The target is a nuclear transport factor 2 family protein from Bacteroidota.

Target sequence: QNMESDFNKHAAEVKTYFTLNGQHTVKIDGNTAIGVSFSQLKMVRENDGKDILSDYSVKYEDIYIFQNDKWLIKERTGHFLIIETKILNN

Starting nanobody, numbered sequentially along its chain: QVKLEESGGGLVQAGGSLRLSCAASGSTSSLLIMGWFRQAPGKEREFVADIDLRTGDPYYADSVKGRFTIYRDNYKNTVYLQMNSLKPEDTAVYYCNAWDPIRGLNYWGQGTQVTVSS

The two are predicted to dock like this:
């Protein structure tokens, strides 16, 4: 899935969108495991001639299950931890 | 999964007003943006307005600025589109859209018809 292309179809005036992916840790307990990872989402959109940066820090929590000799993603939850918005003019 | 239910469409005379509602249910905790697109017969689907569910910031297409207002309720699972000063050119099927960047998914409603007669 192309995040930038797909997002442009569904949001107004997107100039820039990208993600920065952070640390990923996994703790295994038998046939289950918990994954934790962090990302930053950065988006710039134009509104009334102003560029507005939306900056989101996100924590992912994943639950994996071991079945048929494979680890499968059972569940993914996302949490927006830090949210900042600013005007980028000059 | 997220399910979107639209309501509030109908027939109205030019200059009139309608309010659309979109309620999201299901796994909604990571939705970031909800809004509205519209599609008139023979045209491509076009953006109308959306709102950032985390910041509350609204965004509008130029063709509706000053006439339409998007807002969310206190529970943040429902967005509304107040449409004032309606024109025949606003006639379209209006689709609710919700974007979940955490899962990389877009959700769409089934659409509600808005018809503006002169």
């Amino acid at each position: 899935q192309n995040m930038e292309s797909d997002f442009n179809k569904h949001a107004a005036e997107v100039k820039t969108y990208f993600t920065l992916n952070g640390q990923h840790t996994v703790k295994i307990d038998g046939n289950t495991a918990i994954g934790v990872s962090f990302s930053q989402l950065k988006m710039v959109r134009e509104n009334d001639g102003k560029d507005i940066l939306s900056d989101y820090s996100v924590k992912y929590e994943d639950i994996y299950i071991f079945q048929n000799d494979k680890w499968l993603i059972k569940e993914r939850t996302g949490h927006f931890l830090i949210i900042e918005t600013k005007i980028l003019n000059n | 999964q997220v399910k979107l239910e639209e309501s509030g469409g109908g027939l109205v005379q030019a200059g009139g007003s309608l309010r659309l509602s979109c309620a999201a249910s299901g796994s909604t905790s990571s939705l970031l943006i909800m809004g509205w697109f519209r599609q008139a017969p023979g045209k491509e689907r076009e953006f109308v307005a959306d709102i950032d569910l985390r910041t509350g910031d609204p965004y509008y297409a130029d063709s509706v600025k000053g006439r339409f207002t998007i807002y969310r309720d206190n529970y943040k699972n429902t967005v509304y589109l107040q449409m004032n000063s309606l024109k025949p050119e606003d006639t379209a099927v209006y689709y609710c859209n919700a974007w979940d960047p955490i899962r990389g998914l877009n959700y769409w409603g089934q659409g509600t018809q808005v018809t503006v007669s002169s």

Every structure and binding verdict here comes from computation, and none from experiment.

How does complex formation respond to the nanobody replacements Ser30 to Tyr, Gly104 to Ser and Leu105 to Trp?

It is predicted to be disfavoured, so the starting design remains the running best. Ser30 in CDR1 only grazes the target's Gly78 and Phe80, and the two CDR3 residues make no steady contact. The variant cannot be placed reliably on the target, and the sparse old contacts do not explain why.

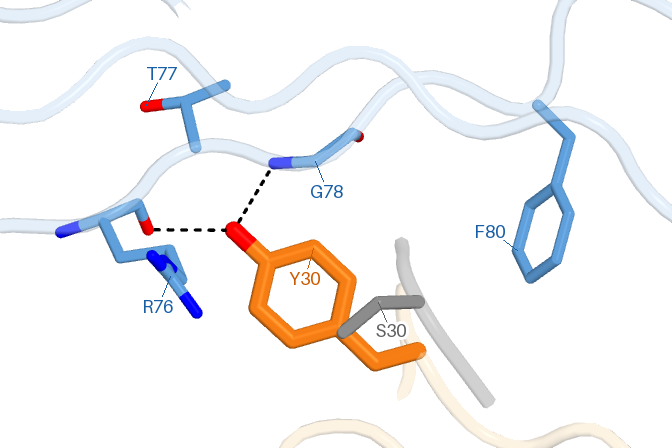
Ser30 to Tyr, with the old side chain in gray, the new one in orange and target residues Arg76, Thr77, Gly78 and Phe80 in blue. Dashes in these pictures mark polar contacts in a single prediction; the description keeps to bonds found in a majority of the models.

Can Ser29 to Lys, Leu32 to Ile and Pro101 to Ala be regarded as beneficial for engaging the target?

No, they are predicted to be detrimental. Ser29 has no steady partner, but Leu32 in CDR1 rests against the target's Tyr56 and Phe80, and Pro101 in CDR3 against its Leu41. No dependable arrangement emerges afterwards. Isoleucine branches nearer the backbone than leucine, and alanine is smaller than proline, so either could loosen this hydrophobic fit.

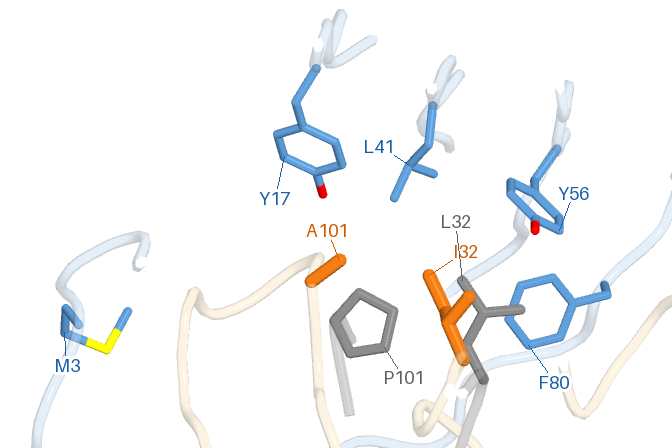
Leu32 to Ile and Pro101 to Ala, with target Leu41, Tyr56 and Phe80.

What is the verdict on Leu31 to Asp, Asp52 to Gly and Tyr59 to Trp: a help, a hindrance or neither?

A large hindrance to predicted binding. In CDR2, Asp52 hydrogen-bonds to target Tyr56, while Tyr59 lies against target Arg45 and Asn47. Leu31 has no lasting contact. The variant's position is uncertain, but glycine has no side chain to make that bond, and tryptophan may fit poorly where tyrosine sits.

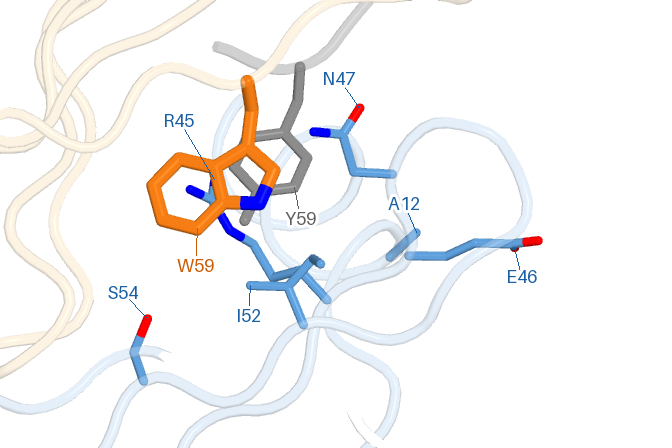
Tyr59 to Trp, with target Arg45, Asn47 and Ile52.

What do Asp52 to Glu, Tyr59 to Asp and Asn106 to Gly do to complex formation?

It is predicted to be strongly disfavoured, with no trustworthy placement. Glutamate keeps the charge of Asp52, but its extra length may misalign the bond to target Tyr56. The step also removes the ring beside target Arg45 and Asn47, and the CDR3 side chain that meets target His10.

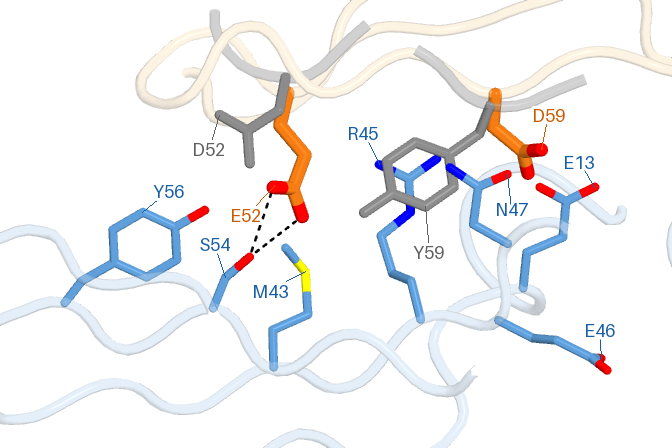
Tyr59 to Asp and Asp52 to Glu, with target Arg45, Asn47 and Tyr56.

Are Ser29 to Arg, Leu32 to Tyr and Pro58 to Thr beneficial for engagement?

No, they are computed to be highly detrimental, and the new contacts are unresolved. Ser29 starts without a steady contact, and Pro58 in CDR2 merely brushes target Asn47. That makes Leu32 the natural suspect, since tyrosine may crowd the target's Tyr56 and Phe80, although losing proline could also relax CDR2.

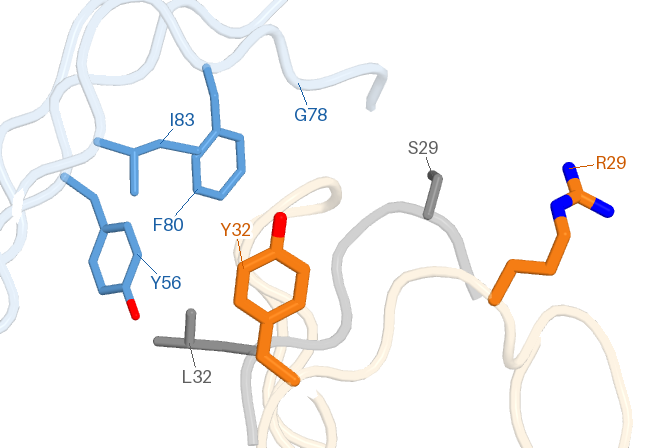
Leu32 to Tyr and Ser29 to Arg, with target Tyr56, Gly78 and Phe80.

Do Ile33 to Leu, Asp50 to Glu and Tyr59 to Ile help binding, hinder it or do neither?

They are expected to hinder it. Ile33 in CDR1 sits against target Phe7 and Met43. Asp50 in CDR2 forms a salt bridge with target Arg45, which the binder's Tyr59 also contacts. The variant finds no convincing seat despite keeping its charge, which suggests that side-chain shape and reach matter here.

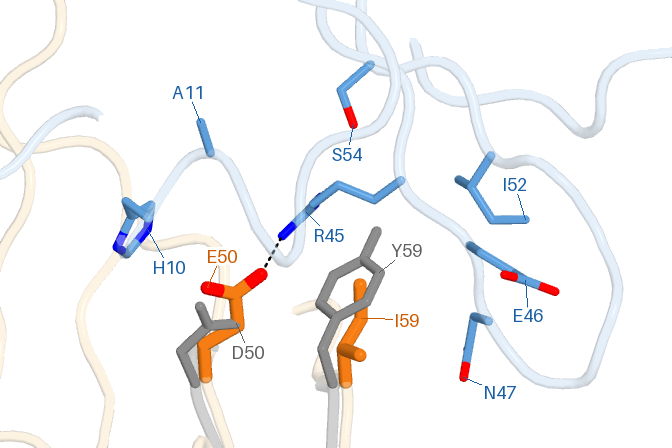
Tyr59 to Ile and Asp50 to Glu, with target Arg45, Glu46 and Asn47.

How does complex formation fare with Leu32 to Glu, Arg103 to Leu and Asn106 to Asp?

It is predicted to be heavily disfavoured. With no reliable model of the variant, the old contacts are the only guide. Glutamate would put a charge against the target's aromatic Tyr56 and Phe80. Leucine's side chain cannot replace the hydrogen bond from Arg103 to the backbone of target Arg76, and aspartate would alter the contact with target His10.

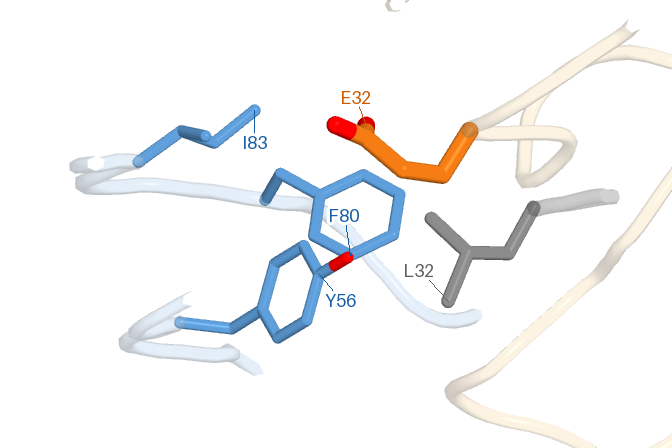
Leu32 to Glu, with target Tyr56, Phe80 and Ile83.

Can Asp57 to Asn, Pro101 to Val and Arg103 to Gln be counted as beneficial?

Yes, they are predicted to be beneficial, and all three enter the running best. In CDR2, Asn57 turns a glancing contact with target Thr85 into a hydrogen bond, perhaps because an amide can donate as well as accept. In CDR3, Val101 keeps target Leu41 and adds hydrophobic contact with Phe80, while Gln103 preserves the bond to the backbone of target Arg76. Elsewhere, binder Phe47 moves from target Ala12 to Glu13, and binder Ile33 leaves target Phe7. No single replacement can take the credit.

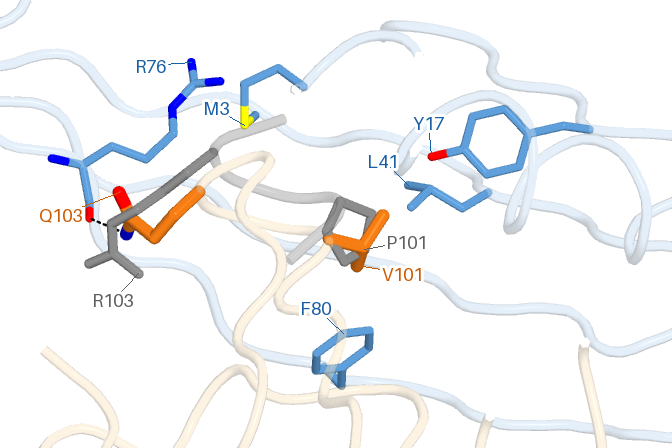
Pro101 to Val and Arg103 to Gln, with target Leu41, Arg76 and Phe80.

Are Asp52 to Pro, Tyr59 to Met and Asn106 to Gln a help, a hindrance or neither?

A severe hindrance to modelled binding, leaving no clear bound arrangement. Proline cannot reproduce the hydrogen bond from Asp52 to target Tyr56 and may distort CDR2. Methionine lacks the flat ring that Tyr59 lays against target Arg45, Asn47 and Ile52, and glutamine lengthens the side chain beside target His10.

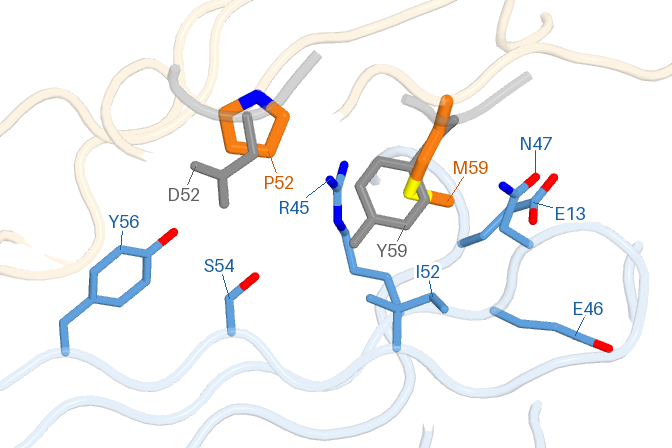
Tyr59 to Met and Asp52 to Pro, with target Arg45, Asn47, Ile52 and Tyr56.

What happens to complex formation with Ser30 to Thr, Arg54 to Lys and Ile102 to Leu?

It is predicted to be favoured, and all three are carried into the running best. Ile102 in CDR3 contacts the target's Tyr60, Arg76, Gly78 and Phe80, whereas Leu102 settles among its Thr19, Ser39, Leu41 and Val58. Thr30 takes up target Tyr60 and Arg76, where serine only skimmed Phe80. Leucine's different branching may suit the new patch while leaving room for CDR1. Lys54 in CDR2 keeps target Phe80 and Ile83 but not Tyr56.

Binder Ser29 also gains a hydrogen bond to the backbone of target Gly78, and binder Trp99 reaches target Val14. The gain comes despite losing the bonds from Asn57 to target Thr85 and from Gln103 to the backbone of target Arg76.

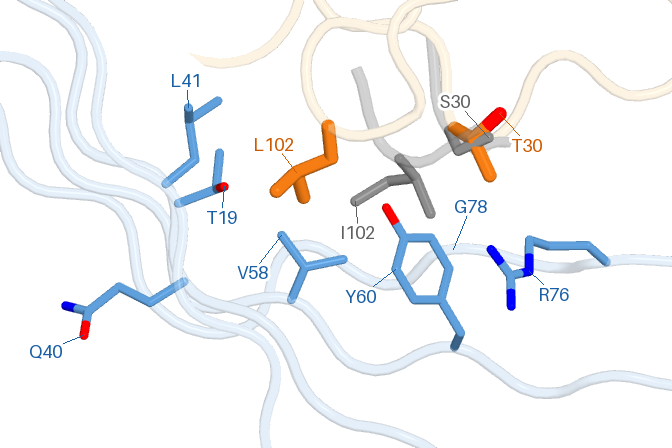
Ile102 to Leu and Ser30 to Thr, with the old binder laid onto the new pose beside target Thr19, Leu41, Val58, Tyr60 and Arg76.

Does engagement benefit from Trp99 to Leu, Gln103 to Leu and Gly104 to Tyr?

No, this CDR3 step is predicted to be roughly inconsequential, and it is not kept. Trp99 spans target Phe7, His10 and Val14, while leucine scarcely reaches His10. Leu103 trades a hydrogen bond with target Arg76 for packing against its Tyr17 and Leu41, and Tyr104, like glycine, only grazes target Phe7. Gains, including a restored bond from binder Asn57 to target Thr85, may offset the losses.

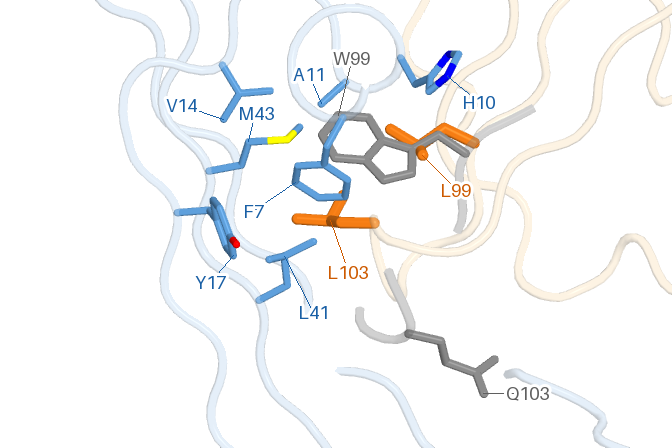
Trp99 to Leu and Gln103 to Leu, with target Phe7, His10, Val14, Tyr17 and Leu41.

What is the verdict for binding on Thr30 to Ser, Lys54 to Arg and Asn57 to Asp?

Restoring these starting residues is a large predicted hindrance. Ser30 gives up target Tyr60 and Arg76, and its neighbour Ser29 loses the bond to target Gly78. Arg54 still meets target Phe80 and Ile83, and Asp57 stays at the fringe near target Thr85. The contacts point to threonine's methyl group as a support for CDR1, though the step does not isolate it.

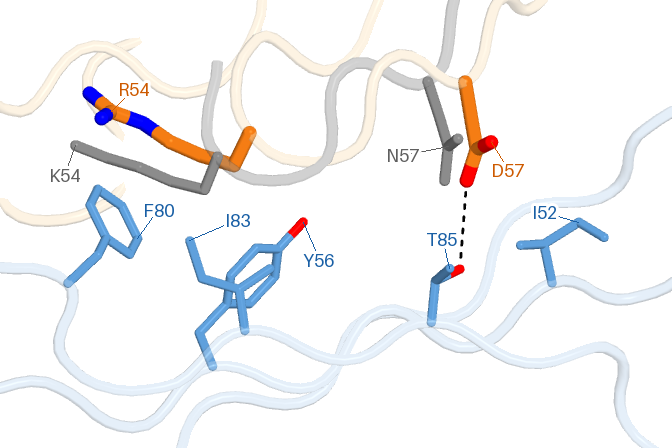
Lys54 to Arg and Asn57 to Asp, with target Phe80, Ile83 and Thr85.

How do Lys54 to Leu, Asn57 to Pro and Gly104 to Phe affect complex formation?

It is predicted to be strongly disfavoured. Leu54 adds target Tyr56 to Phe80 and Ile83, and Phe104 gains packing against target Phe7 and Tyr17. Pro57 loses a faint touch on target Thr85, and the binder's framework Arg45 loses a backbone hydrogen bond to target Lys9. These contacts do not explain so large a setback, though proline may strain CDR2.

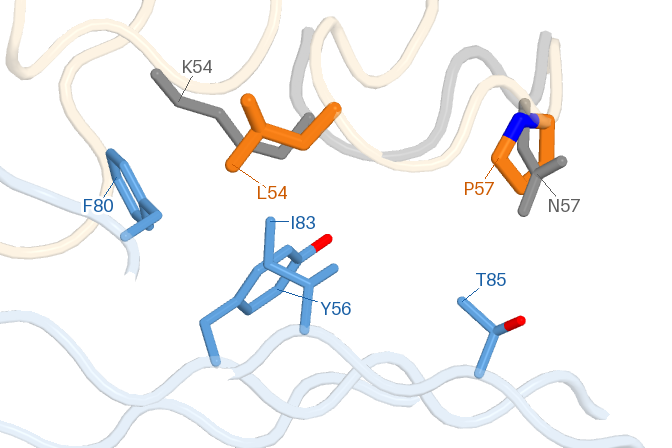
Lys54 to Leu and Asn57 to Pro, with target Tyr56, Phe80, Ile83 and Thr85.

Can Leu32 to Gly, Asn97 to Gly and Leu102 to Ala be regarded as beneficial?

No, they are modelled as very detrimental. Gly32 loses target Tyr56 and Phe80, and Gly97 in CDR3 loses a hydrogen bond to target His10. Ala102 meets only target Tyr60, abandoning the patch that leucine covers. Binder Thr30 and Gln103 also lose interactions with target Arg76, so trimming these side chains probably loosens the wider fit.

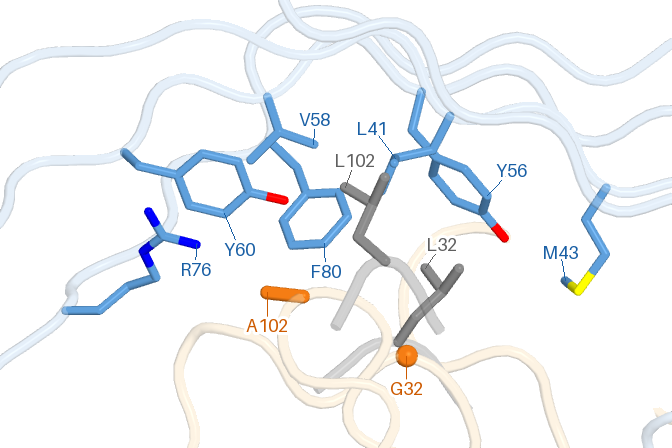
Leu102 to Ala and Leu32 to Gly, with target Leu41, Tyr56, Val58, Tyr60 and Phe80.

Would Leu32 to Asp, Thr55 to Gln and Leu102 to Phe help, hinder or do neither?

They are expected to hinder binding greatly, and no credible placement results. Aspartate would bring a charge to the rings of target Tyr56 and Phe80, while phenylalanine may be too broad for leucine's place by target Leu41 and Val58. Thr55 in CDR2 only skims target Tyr56, Ile83 and Thr85, so its part is unclear.

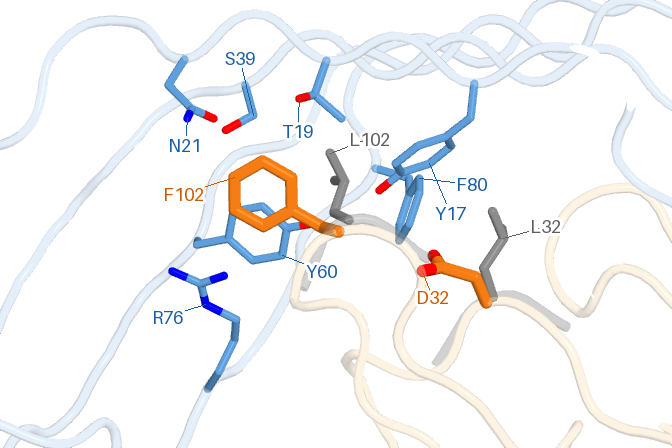
Leu102 to Phe and Leu32 to Asp, with target Thr19, Ser39, Tyr60 and Phe80.

What is the outlook for complex formation with Asp50 to Tyr, Tyr59 to Gln and Leu102 to Lys?

It is predicted to be sharply disfavoured, and the bound geometry is uncertain. Target Arg45 is deprived of both its salt-bridge partner and the neighbouring ring at binder position 59. Lysine would also carry a charge into the partly hydrophobic patch around target Leu41 and Val58, which is likely to be costly.

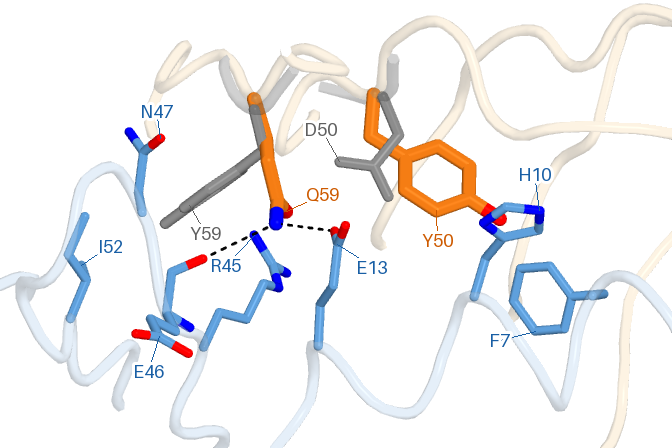
Tyr59 to Gln and Asp50 to Tyr, with target Arg45, Asn47 and Ile52.

Are Ser29 to Ala, Leu32 to Val and Ile33 to Val beneficial for engaging the target?

No, these CDR1 replacements are predicted to be detrimental. Alanine lacks serine's hydroxyl, and the bond to the backbone of target Gly78 disappears. Val32 keeps target Tyr56 and Phe80 and even adds Leu41, but Val33 hardly reaches target Met43. Binder Thr30 also slips off target Arg76, suggesting that the shorter side chains seat the loop less well.

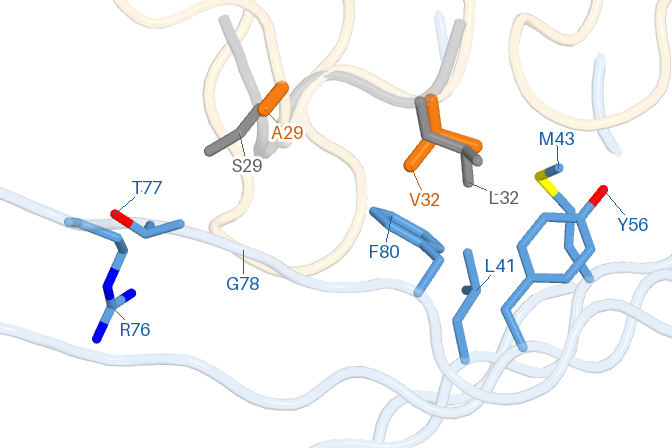
Leu32 to Val and Ser29 to Ala, with target Leu41, Tyr56, Gly78 and Phe80.

Do Leu31 to Gly, Thr55 to Pro and Leu102 to Phe amount to a help, a hindrance or neither?

A major hindrance to computed binding, so the running best stands. Position 31 still just brushes target Phe80, and Pro55 loses threonine's light contacts. Phe102 keeps target Val58 but exchanges the target's Thr19, Ser39 and Leu41 for Tyr60 and Phe80. The nanobody shifts, bringing its Leu53 onto target Tyr56 and Phe80, while its Ser29 and Thr30 lose their bond to Gly78 and packing against Tyr60 and Arg76 on the target. The larger ring may be displacing CDR1.

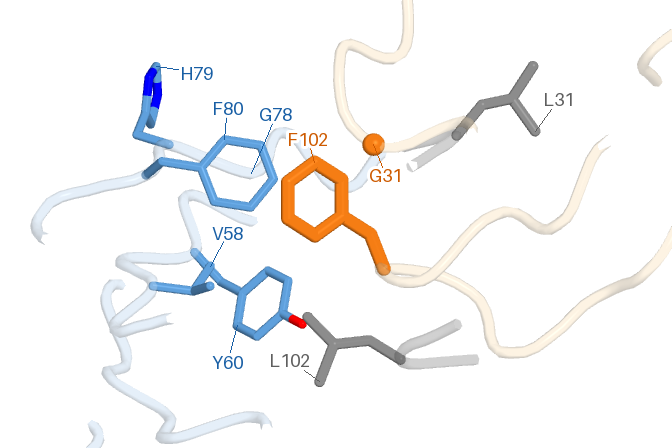
Leu102 to Phe and Leu31 to Gly, with the old binder laid onto the new pose beside target Val58, Tyr60 and Phe80.

Which design comes out best overall?

It is the one carrying Ser30 to Thr, Arg54 to Lys, Asp57 to Asn, Pro101 to Val, Ile102 to Leu and Arg103 to Gln. It is predicted to bind far better than the start, with moderate confidence in the modelled interface.

Final sequence: QVKLEESGGGLVQAGGSLRLSCAASGSTSTLLIMGWFRQAPGKEREFVADIDLKTGNPYYADSVKGRFTIYRDNYKNTVYLQMNSLKPEDTAVYYCNAWDVLQGLNYWGQGTQVTVSS

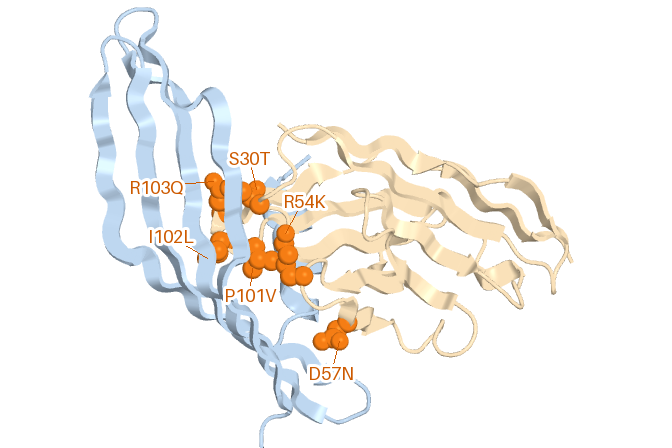
The whole final complex, with the target in pale blue, the binder in pale orange and the side chains that differ from the start as orange spheres.

What does this target want from a binder?

The predictions favour medium-sized aliphatic side chains at the centre: Leu32 against target Tyr56 and Phe80, Ile33 against target Met43, Val101 against target Leu41, and Leu102 among target Thr19, Ser39, Leu41 and Val58. Beside these they favour small hydroxyl-bearing residues, with Ser29 bonding to the backbone of target Gly78 and Thr30 resting on target Tyr60 and Arg76.

In CDR2, they favour the short acids Asp50 and Asp52, paired with target Arg45 and Tyr56 respectively, and the ring of Tyr59 against target Arg45 and Asn47. Lys54 contacts target Phe80 and Ile83. The binder's Phe37, Glu44, Asn97 and Trp99 meet the target helix around Lys9 and His10, and its Gln103 bonds to target Arg76, although positions 99 and 103 show some room for compensating changes.

The predictions argue against charge, large rings or drastic trimming at binder positions 32 and 102, against disturbing Asp50, Asp52 or Tyr59, and against new prolines in CDR2. Because the replacements come in groups, each preference is an inference, but together they favour closely matched shape over added bulk.